# Designing a minibinder against a rubrerythrin helix face

A phenylalanine sits near one end of a long, helical binding site, with a leucine and an isoleucine for company. It belongs to our target, rubrerythrin from Candidatus Kryptonia, or possibly just one domain of that protein.

The target sequence: MSCEEKEIKNIMIEILRVAIEREKDSFDYYYSASLKACDPSIQKFLLELAEMEKEHRRLLEEKLQQLEAEISVLDGIRSSFEHYE

The starting binder, 94 residues long: MDEFFVELIEELAEQFIEEMELAKEFAKENDVSPELSDELLYMIRVLREIANDVKDYPGDPKKVSENLKIIVDKKEIFRDLIEIIAEEIEKKKE

Backbone model:
Amino acid sequence: MSCEEKEIKNIMIEILRVAIEREKDSFDYYYSASLKACDPSIQKFLLELAEMEKEHRRLLEEKLQQLEAEISVLDGIRSSFEHYE
Amino acid sequence: MDEFFVELIEELAEQFIEEMELAKEFAKENDVSPELSDELLYMIRVLREIANDVKDYPGDPKKVSENLKIIVDKKEIFRDLIEIIAEEIEKKKE
């Protein structure tokens, strides 16, 4: 894999990390709002949103782990070729 | 590689659409004003257009960055809409 392709994958990892942080912030926002809401239907709705953010984060974390594993394999292959000139 | 950018943007848009659909159903169940439901529908249409647009320009970093910014900005607007919906429901119960 070229250096350009590895750089592109590192950019994807950063995008995923930002997206994961956004889901964590949204979970905290909705969960905290649910604790402050007086109406039980609003509380339930905000908790449902918080749960949804948690599921979304889990899926993004799985994608991140897969991409990080791909890069680790590619780094190992490239290192094996370093002394081949 | 271009396919991964498309899939990522599509996933982010689809995840956000799920949140908006939940809010739209909640607003409908509680007879919240039609203007709030229409705003949620408009935002869903914007996200669907982003998912379609990325298919036309796969792997363009500038376009990816622009689409991510739109998604992030809409998340802030969505939080504001949630507060307005909650306030309207509380007013109806007073």

The binder lays its first and third helices along the site, and each variant makes one or two swaps in the running best, which begins as this starting design. All structures here are computed, and every reported effect rests on a model's assessment of the interface, with nothing measured in a lab.

## The polar middle and the Ile42 end

Binder Lys75 forms salt bridges with target Glu23 and Glu53, while binder Glu90 rests against target Ile42. What is the predicted effect of K75V+E90Q on binding? Neutral. Val75 loses the bridges and only grazes target Ser26, and Gln90 brushes the area around target Ile42. Binder Arg79 finds a salt bridge with target Asp25, which may compensate. The starting design stays.

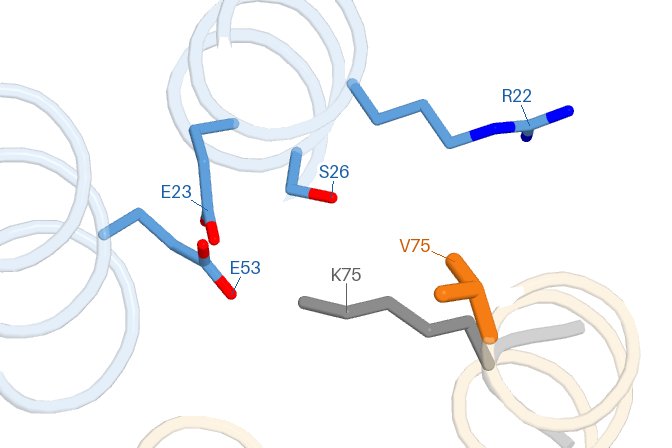
K75V near target Arg22, Glu23, Ser26 and Glu53, with the old side chain in gray, the new one in orange and target residues in blue. The close-ups each come from a single predicted structure, whose polar contacts are dashed; a bond that most other predictions lack is treated as absent in the text.

Binder Glu19 lies against target Leu49, Met52 and His56, hydrogen bonding to the histidine but sitting close to the like charges of target Glu23 and Glu53. Binder Glu83 hydrogen bonds to target Tyr29. Is E19P+E83R predicted to bind more strongly than the running best? No, about equally. Pro19 keeps only the Met52 contact, and Arg83 skims Tyr29. Relief from charge repulsion may balance the lost contacts and proline's usual cost in a helix. Neither swap is kept.

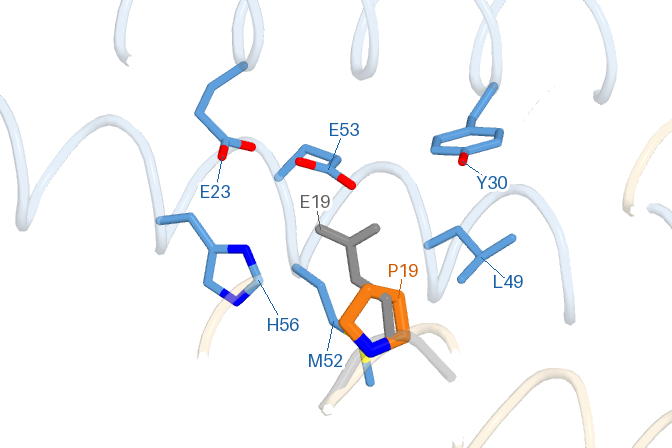
E19P among target Glu23, Leu49, Met52, Glu53 and His56.

Binder Glu21 has no steady contact with the target, and binder Ala86 touches target Ile42. Does E21K+A86V retain, exceed or fall short of the running best's predicted binding? It exceeds it, and becomes the new running best. Lys21 still makes no steady contact, while Val86 presents a larger, branched side chain to Ile42. Better hydrophobic packing is a plausible reason, but the charge reversal could also matter, and neither swap is tested alone.

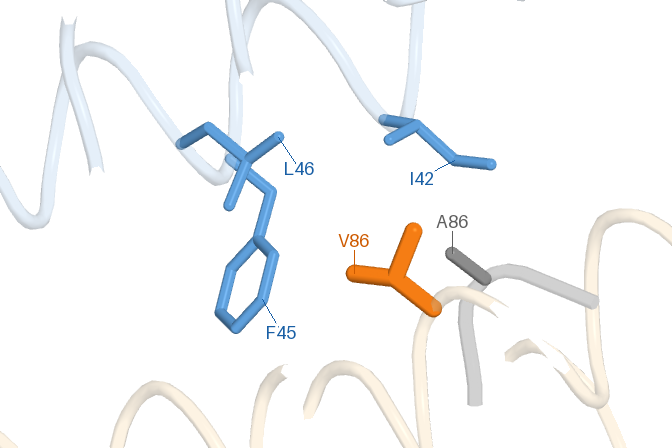
A86V beside target Ile42, Phe45 and Leu46.

## Along the helices, from Ile15 to Phe45

Binder Leu68 nestles against target Ile15. Is L68F a stronger or weaker binder than the running best? Neither: it is predicted to be about on par, and is set aside. The ring reaches target Val18 and Ala19 as well as Ile15, but binder Glu11 loses touch with target Leu59 and other contacts shift. The patch seems to have room for an aromatic without rewarding it in this design.

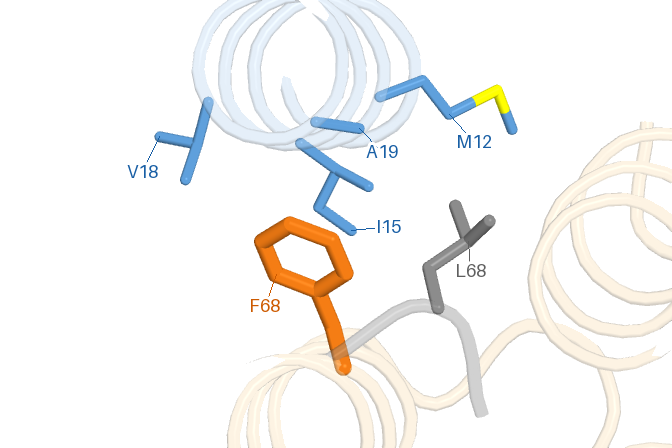
L68F near target Met12, Ile15, Val18 and Ala19.

Binder Gln15 leans on target His56 and shares a backbone hydrogen bond with it. What outcome should we expect from Q15G? Binding is likely comparable, so the glutamine stays. Glycine makes only glancing contact with target Met52 and His56, but binder Glu19 now hydrogen bonds to the histidine. One polar partner may be standing in for another.

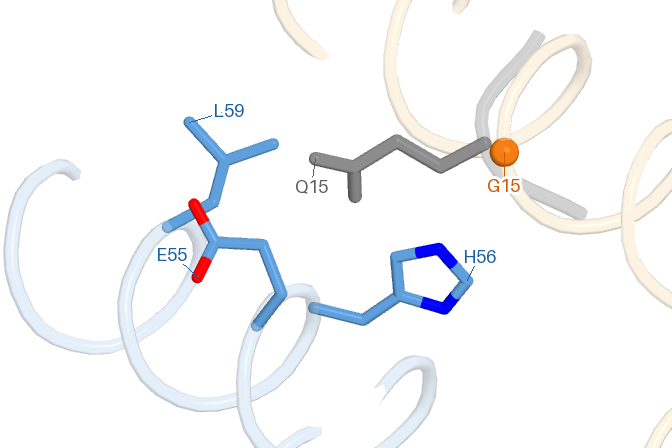
Q15G next to target Glu55, His56 and Leu59.

Binder Asp2 has no steady partner on the target, and binder Leu22 sits against target Phe45. What does D2R+L22F do to predicted binding? Essentially nothing, and the pair is dropped. Arg2 finds no partner either, while Phe22 spreads across target Phe45, Glu48, Leu49 and Met52. Covering more of this partly polar surface is apparently no guarantee of a gain.

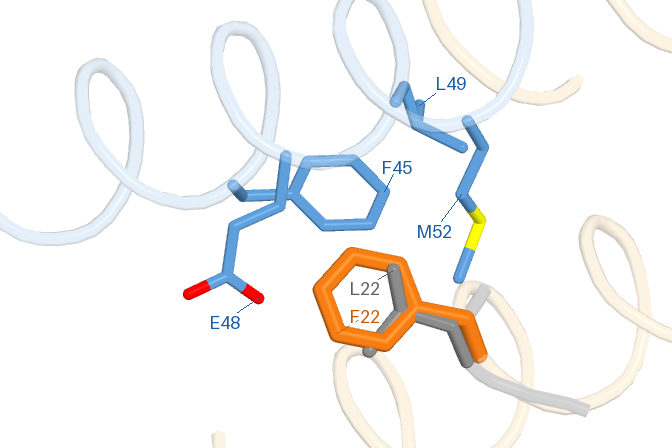
L22F facing target Phe45, Glu48, Leu49 and Met52.

Binder Pro61 meets target Ile8, and binder Ile82 fits among target Tyr30, Phe45 and Leu49. Is P61I+I82V a stronger binder in the model? No, it is equivalent, and the running best stands. Both new residues keep the old partners. Valine is only one carbon shorter than isoleucine, and binder Val86 now also reaches target Phe45, perhaps taking up the slack.

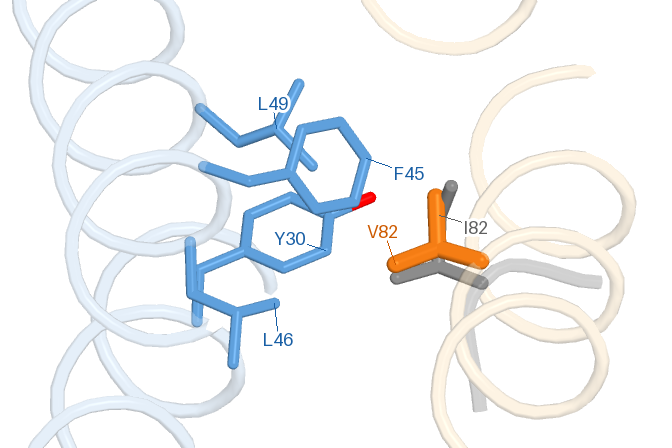
I82V among target Tyr30, Phe45, Leu46 and Leu49.

P61A+L68Y revisits binder Pro61, against target Ile8, and binder Leu68, against target Ile15. Does predicted binding hold, rise or fall? It holds, and neither swap carries forward. Ala61 only brushes target Ile8 and Ile11. Tyr68 covers target Ile15, Val18 and Ala19 and hydrogen bonds to the Ala19 backbone. Either the two changes cancel or, as the earlier swaps at these positions suggest, both spots are tolerant.

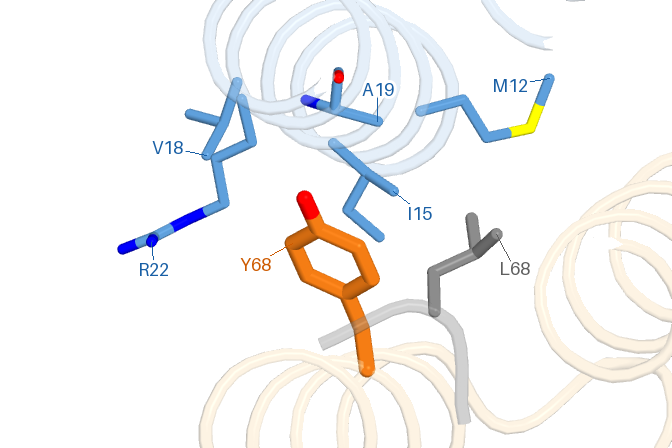
L68Y near target Met12, Ile15, Val18, Ala19 and Arg22.

## Charged edges and the Tyr30 pocket

Binder Glu7 makes light contact with target Lys63. Is E7K predicted to be stronger or weaker? Neither, so Glu7 remains. The new lysine has no steady target contact. A flexible side chain at the edge can probably turn away from a like charge, and there is little contact here to lose.

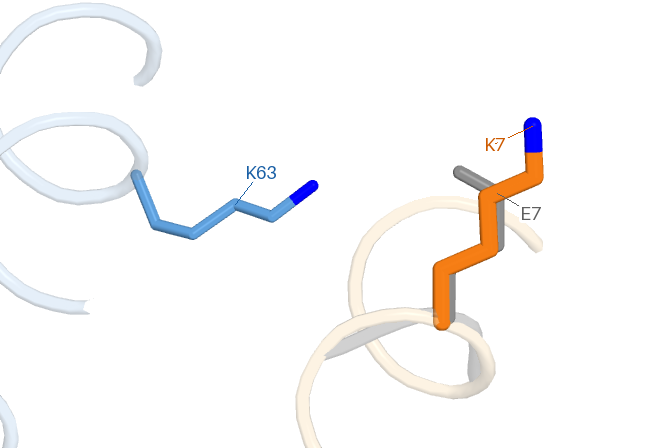
E7K beside target Lys63.

Binder Ile82 occupies the hydrophobic pocket made by target Tyr30, Phe45 and Leu49. What is the expected outcome of I82W? Binding is likely impaired, by a large margin, and the swap is rejected. Tryptophan keeps those partners and adds target Leu46, but binder Phe78 loses target Leu49 and binder Arg79 loses its packing against target Tyr30. Since valine is tolerated here, the likely problem is bulk: the big ring may push its neighbors off the target.

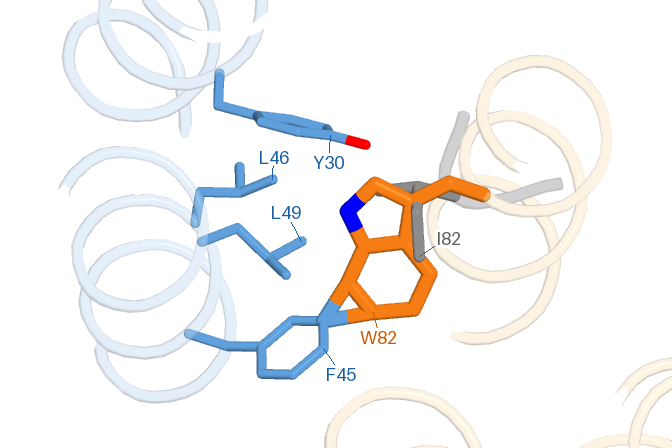
I82W among target Tyr30, Phe45, Leu46 and Leu49.

Binder Glu76 forms a salt bridge with target Arg22. What is the modelled effect of E76R? Neutral. Arg76 gives up the bridge and makes no steady contact in its place. Exposed salt bridges compete with water and often contribute little, which may be the case here. The glutamate is retained.

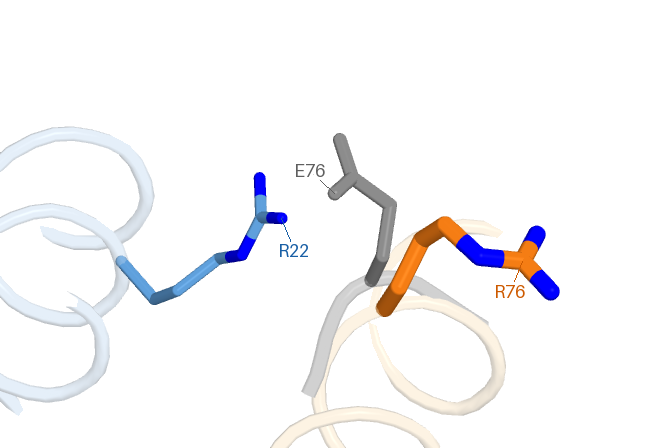
E76R beside target Arg22.

## The first helix, Leu60 and the surrounding contacts

Binder Leu12 rests on target Leu60. Is L12F predicted to bind more strongly than the running best? Yes, and it takes over as the running best. Phe12 keeps the Leu60 contact and extends to target Glu23. This swap comes alone, so the gain belongs to it. The broader ring may fill the space between the target's helices somewhat better than leucine does.

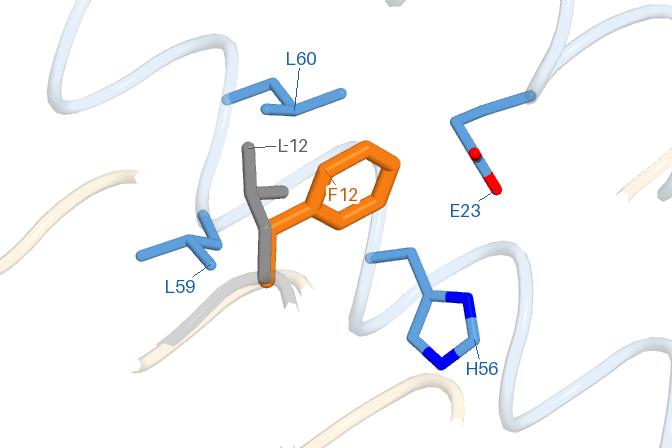
L12F near target Glu23, His56, Leu59 and Leu60.

Binder Phe4 lies across target Lys63, Gln66 and Leu67, and binder Ala23 touches target Phe45. Does F4L+A23R match, beat or fall short of the running best in predicted binding? It falls short and is discarded. Leu4 keeps Gln66 and Leu67 but loses Lys63. Arg23 stays against Phe45 and adds a hydrogen bond to target Tyr30. The smaller side chain at position 4, a bulky charge beside the hydrophobic pocket, or both could be responsible.

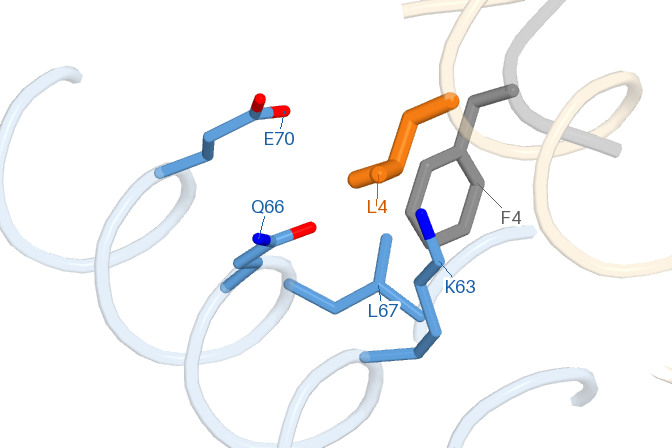
F4L near target Lys63, Gln66, Leu67 and Glu70.

Binder Glu18 just grazes target Met52, while binder Phe78 presses against target Tyr30 and Leu49. Is E18A+F78M stronger or weaker in the model? Weaker, so both original residues stay. Ala18 grazes Met52 much as before, but Met78 loses Leu49 and keeps only a faint contact with Tyr30. The missing aromatic packing is the more obvious suspect, although the pair leaves that unproven.

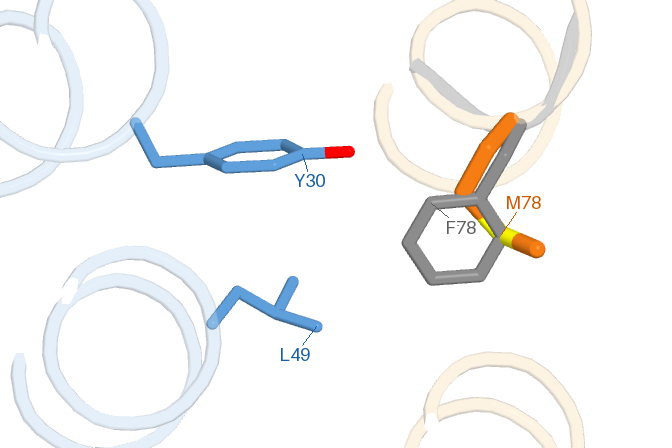
F78M near target Tyr30 and Leu49.

Binder Phe4 covers target Lys63, Gln66 and Leu67, and binder Phe12 spans target Glu23 and Leu60. What should we expect from F4L+F12L? Binding is likely impaired, and the running best is unchanged. Leu4 shifts to target Met12, Leu12 keeps only Leu60, and binder Glu11 loses its salt bridge to target Lys63. Removing both rings seems to loosen this end of the helix. Both variants carrying F4L fare worse, though neither isolates it.

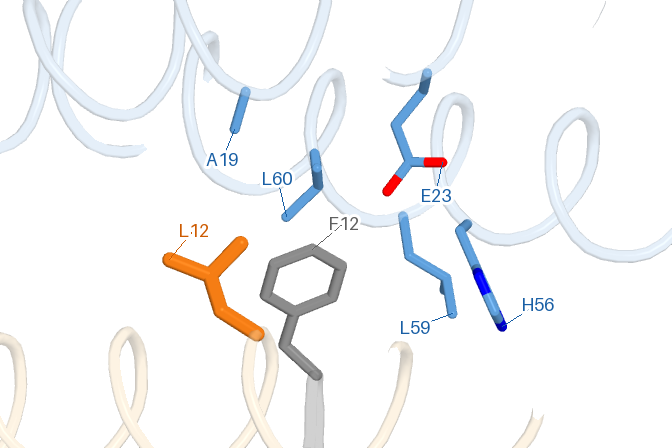
F12L near target Ala19, Glu23, His56, Leu59 and Leu60.

Binder Phe12 touches both an acid, target Glu23, and a hydrophobic residue, target Leu60. What is the predicted effect of F12K? Negative, so the phenylalanine stays. Lys12 forms a salt bridge with Glu23 and still reaches Leu60, but binder Glu7 and Glu11 lose contacts with target Lys63 and Leu59, respectively. The bridge probably fails to repay the cost of putting a charge in a partly nonpolar spot.

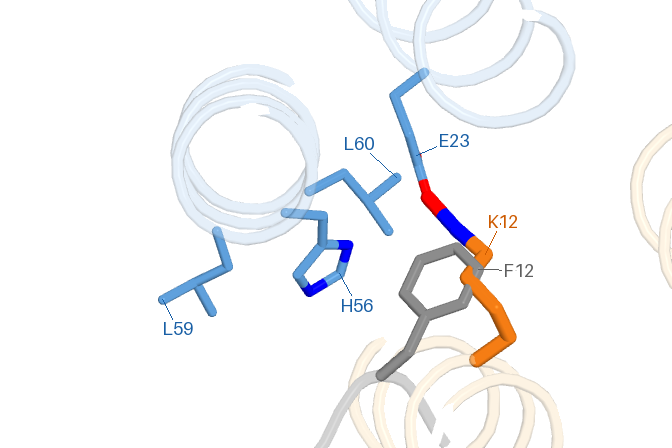
F12K near target Glu23, His56, Leu59 and Leu60.

F12L+E83K replaces the same binder ring, between target Glu23 and Leu60, along with binder Glu83, which now only skims target Tyr29. Is this variant predicted to be stronger? No, it is equivalent, and is not adopted. Leu12 contacts target Leu59 and Leu60, and Lys83 skims Tyr29 as the glutamate did. Given the earlier gain from L12F, either Lys83 offsets a loss or the ring's advantage is modest. The contacts don't settle which.

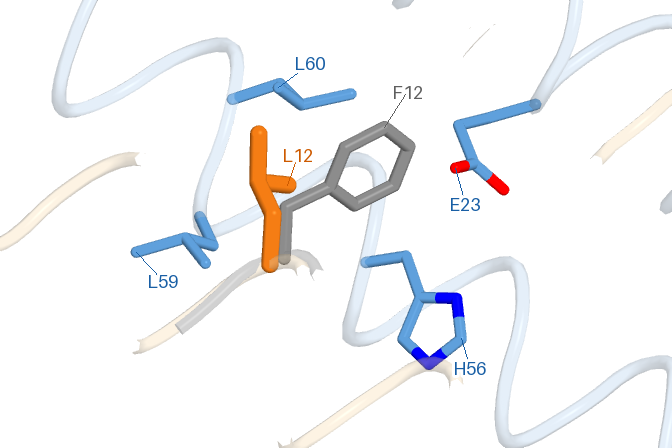
F12L beside target Glu23, His56, Leu59 and Leu60.

## The Glu48 rim and the Ile15 patch

In the running best, binder Leu22 has only loose contact with target Phe45, Glu48, Leu49 and Met52, and binder Leu68 sits against target Ile15. Does L22H+L68F retain, exceed or fall short of its predicted binding? It exceeds it, and both swaps are kept. His22 settles against Phe45, Glu48 and Met52 and hydrogen bonds to Glu48, while Phe68 covers target Met12, Ile15 and Leu16.

Histidine offers a flat ring plus a hydrogen bond donor, which may suit this mixed surface better than leucine or phenylalanine. L68F was neutral alone, but that was before L12F and with different contacts, so the credit stays with the pair.

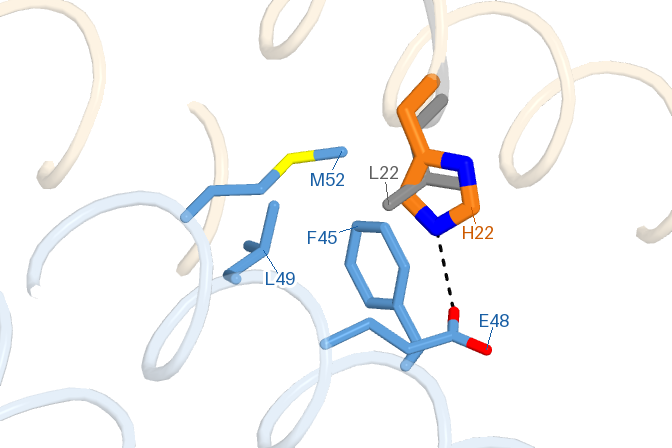
L22H facing target Phe45, Glu48, Leu49 and Met52.

## What this target wants

That last variant is the best overall. It carries L12F, E21K, L22H, L68F and A86V, and is predicted to bind far better than the starting design, with a confidently modelled interface.

The final sequence: MDEFFVELIEEFAEQFIEEMKHAKEFAKENDVSPELSDELLYMIRVLREIANDVKDYPGDPKKVSENFKIIVDKKEIFRDLIEIIVEEIEKKKE

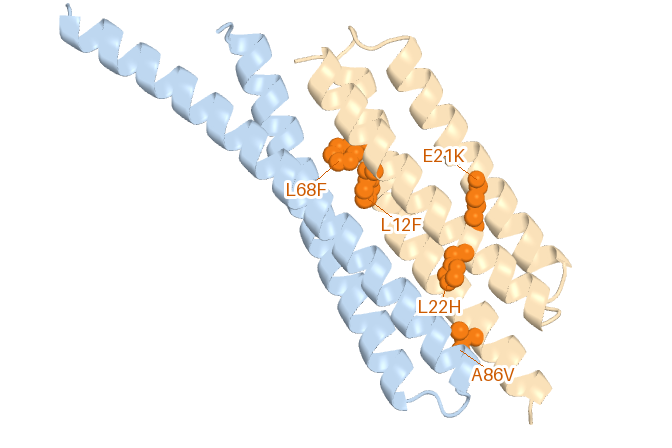
The final complex, with the target in pale blue, the binder in pale orange and the side chains that differ from the start as orange spheres.

The predictions favor well-fitted hydrophobic side chains at both ends of the site. Around target Phe45, they favor a compact, branched residue at binder position 82, isoleucine or valine, and probably an aromatic at 78. Binder Phe26 and Val86 cover target Ile42, and binder His22 meets the rim at target Glu48, though the gains at 86 and 22 each come with a companion swap.

Toward the other end, they favor phenylalanine at binder position 12 against target Leu60, with leucine a workable alternative in one pairing, and probably phenylalanine at 4 against target Lys63 and Leu67. Binder position 68 accepts leucine or an aromatic over target Ile15.

The polar contacts at binder positions 7, 15, 19, 75 and 76 look more negotiable, since changing them leaves predicted binding about level. What the predictions argue against is tryptophan's bulk at 82, lysine at 12 even with a salt bridge on offer, and, less certainly, giving up the rings at 4 and 78.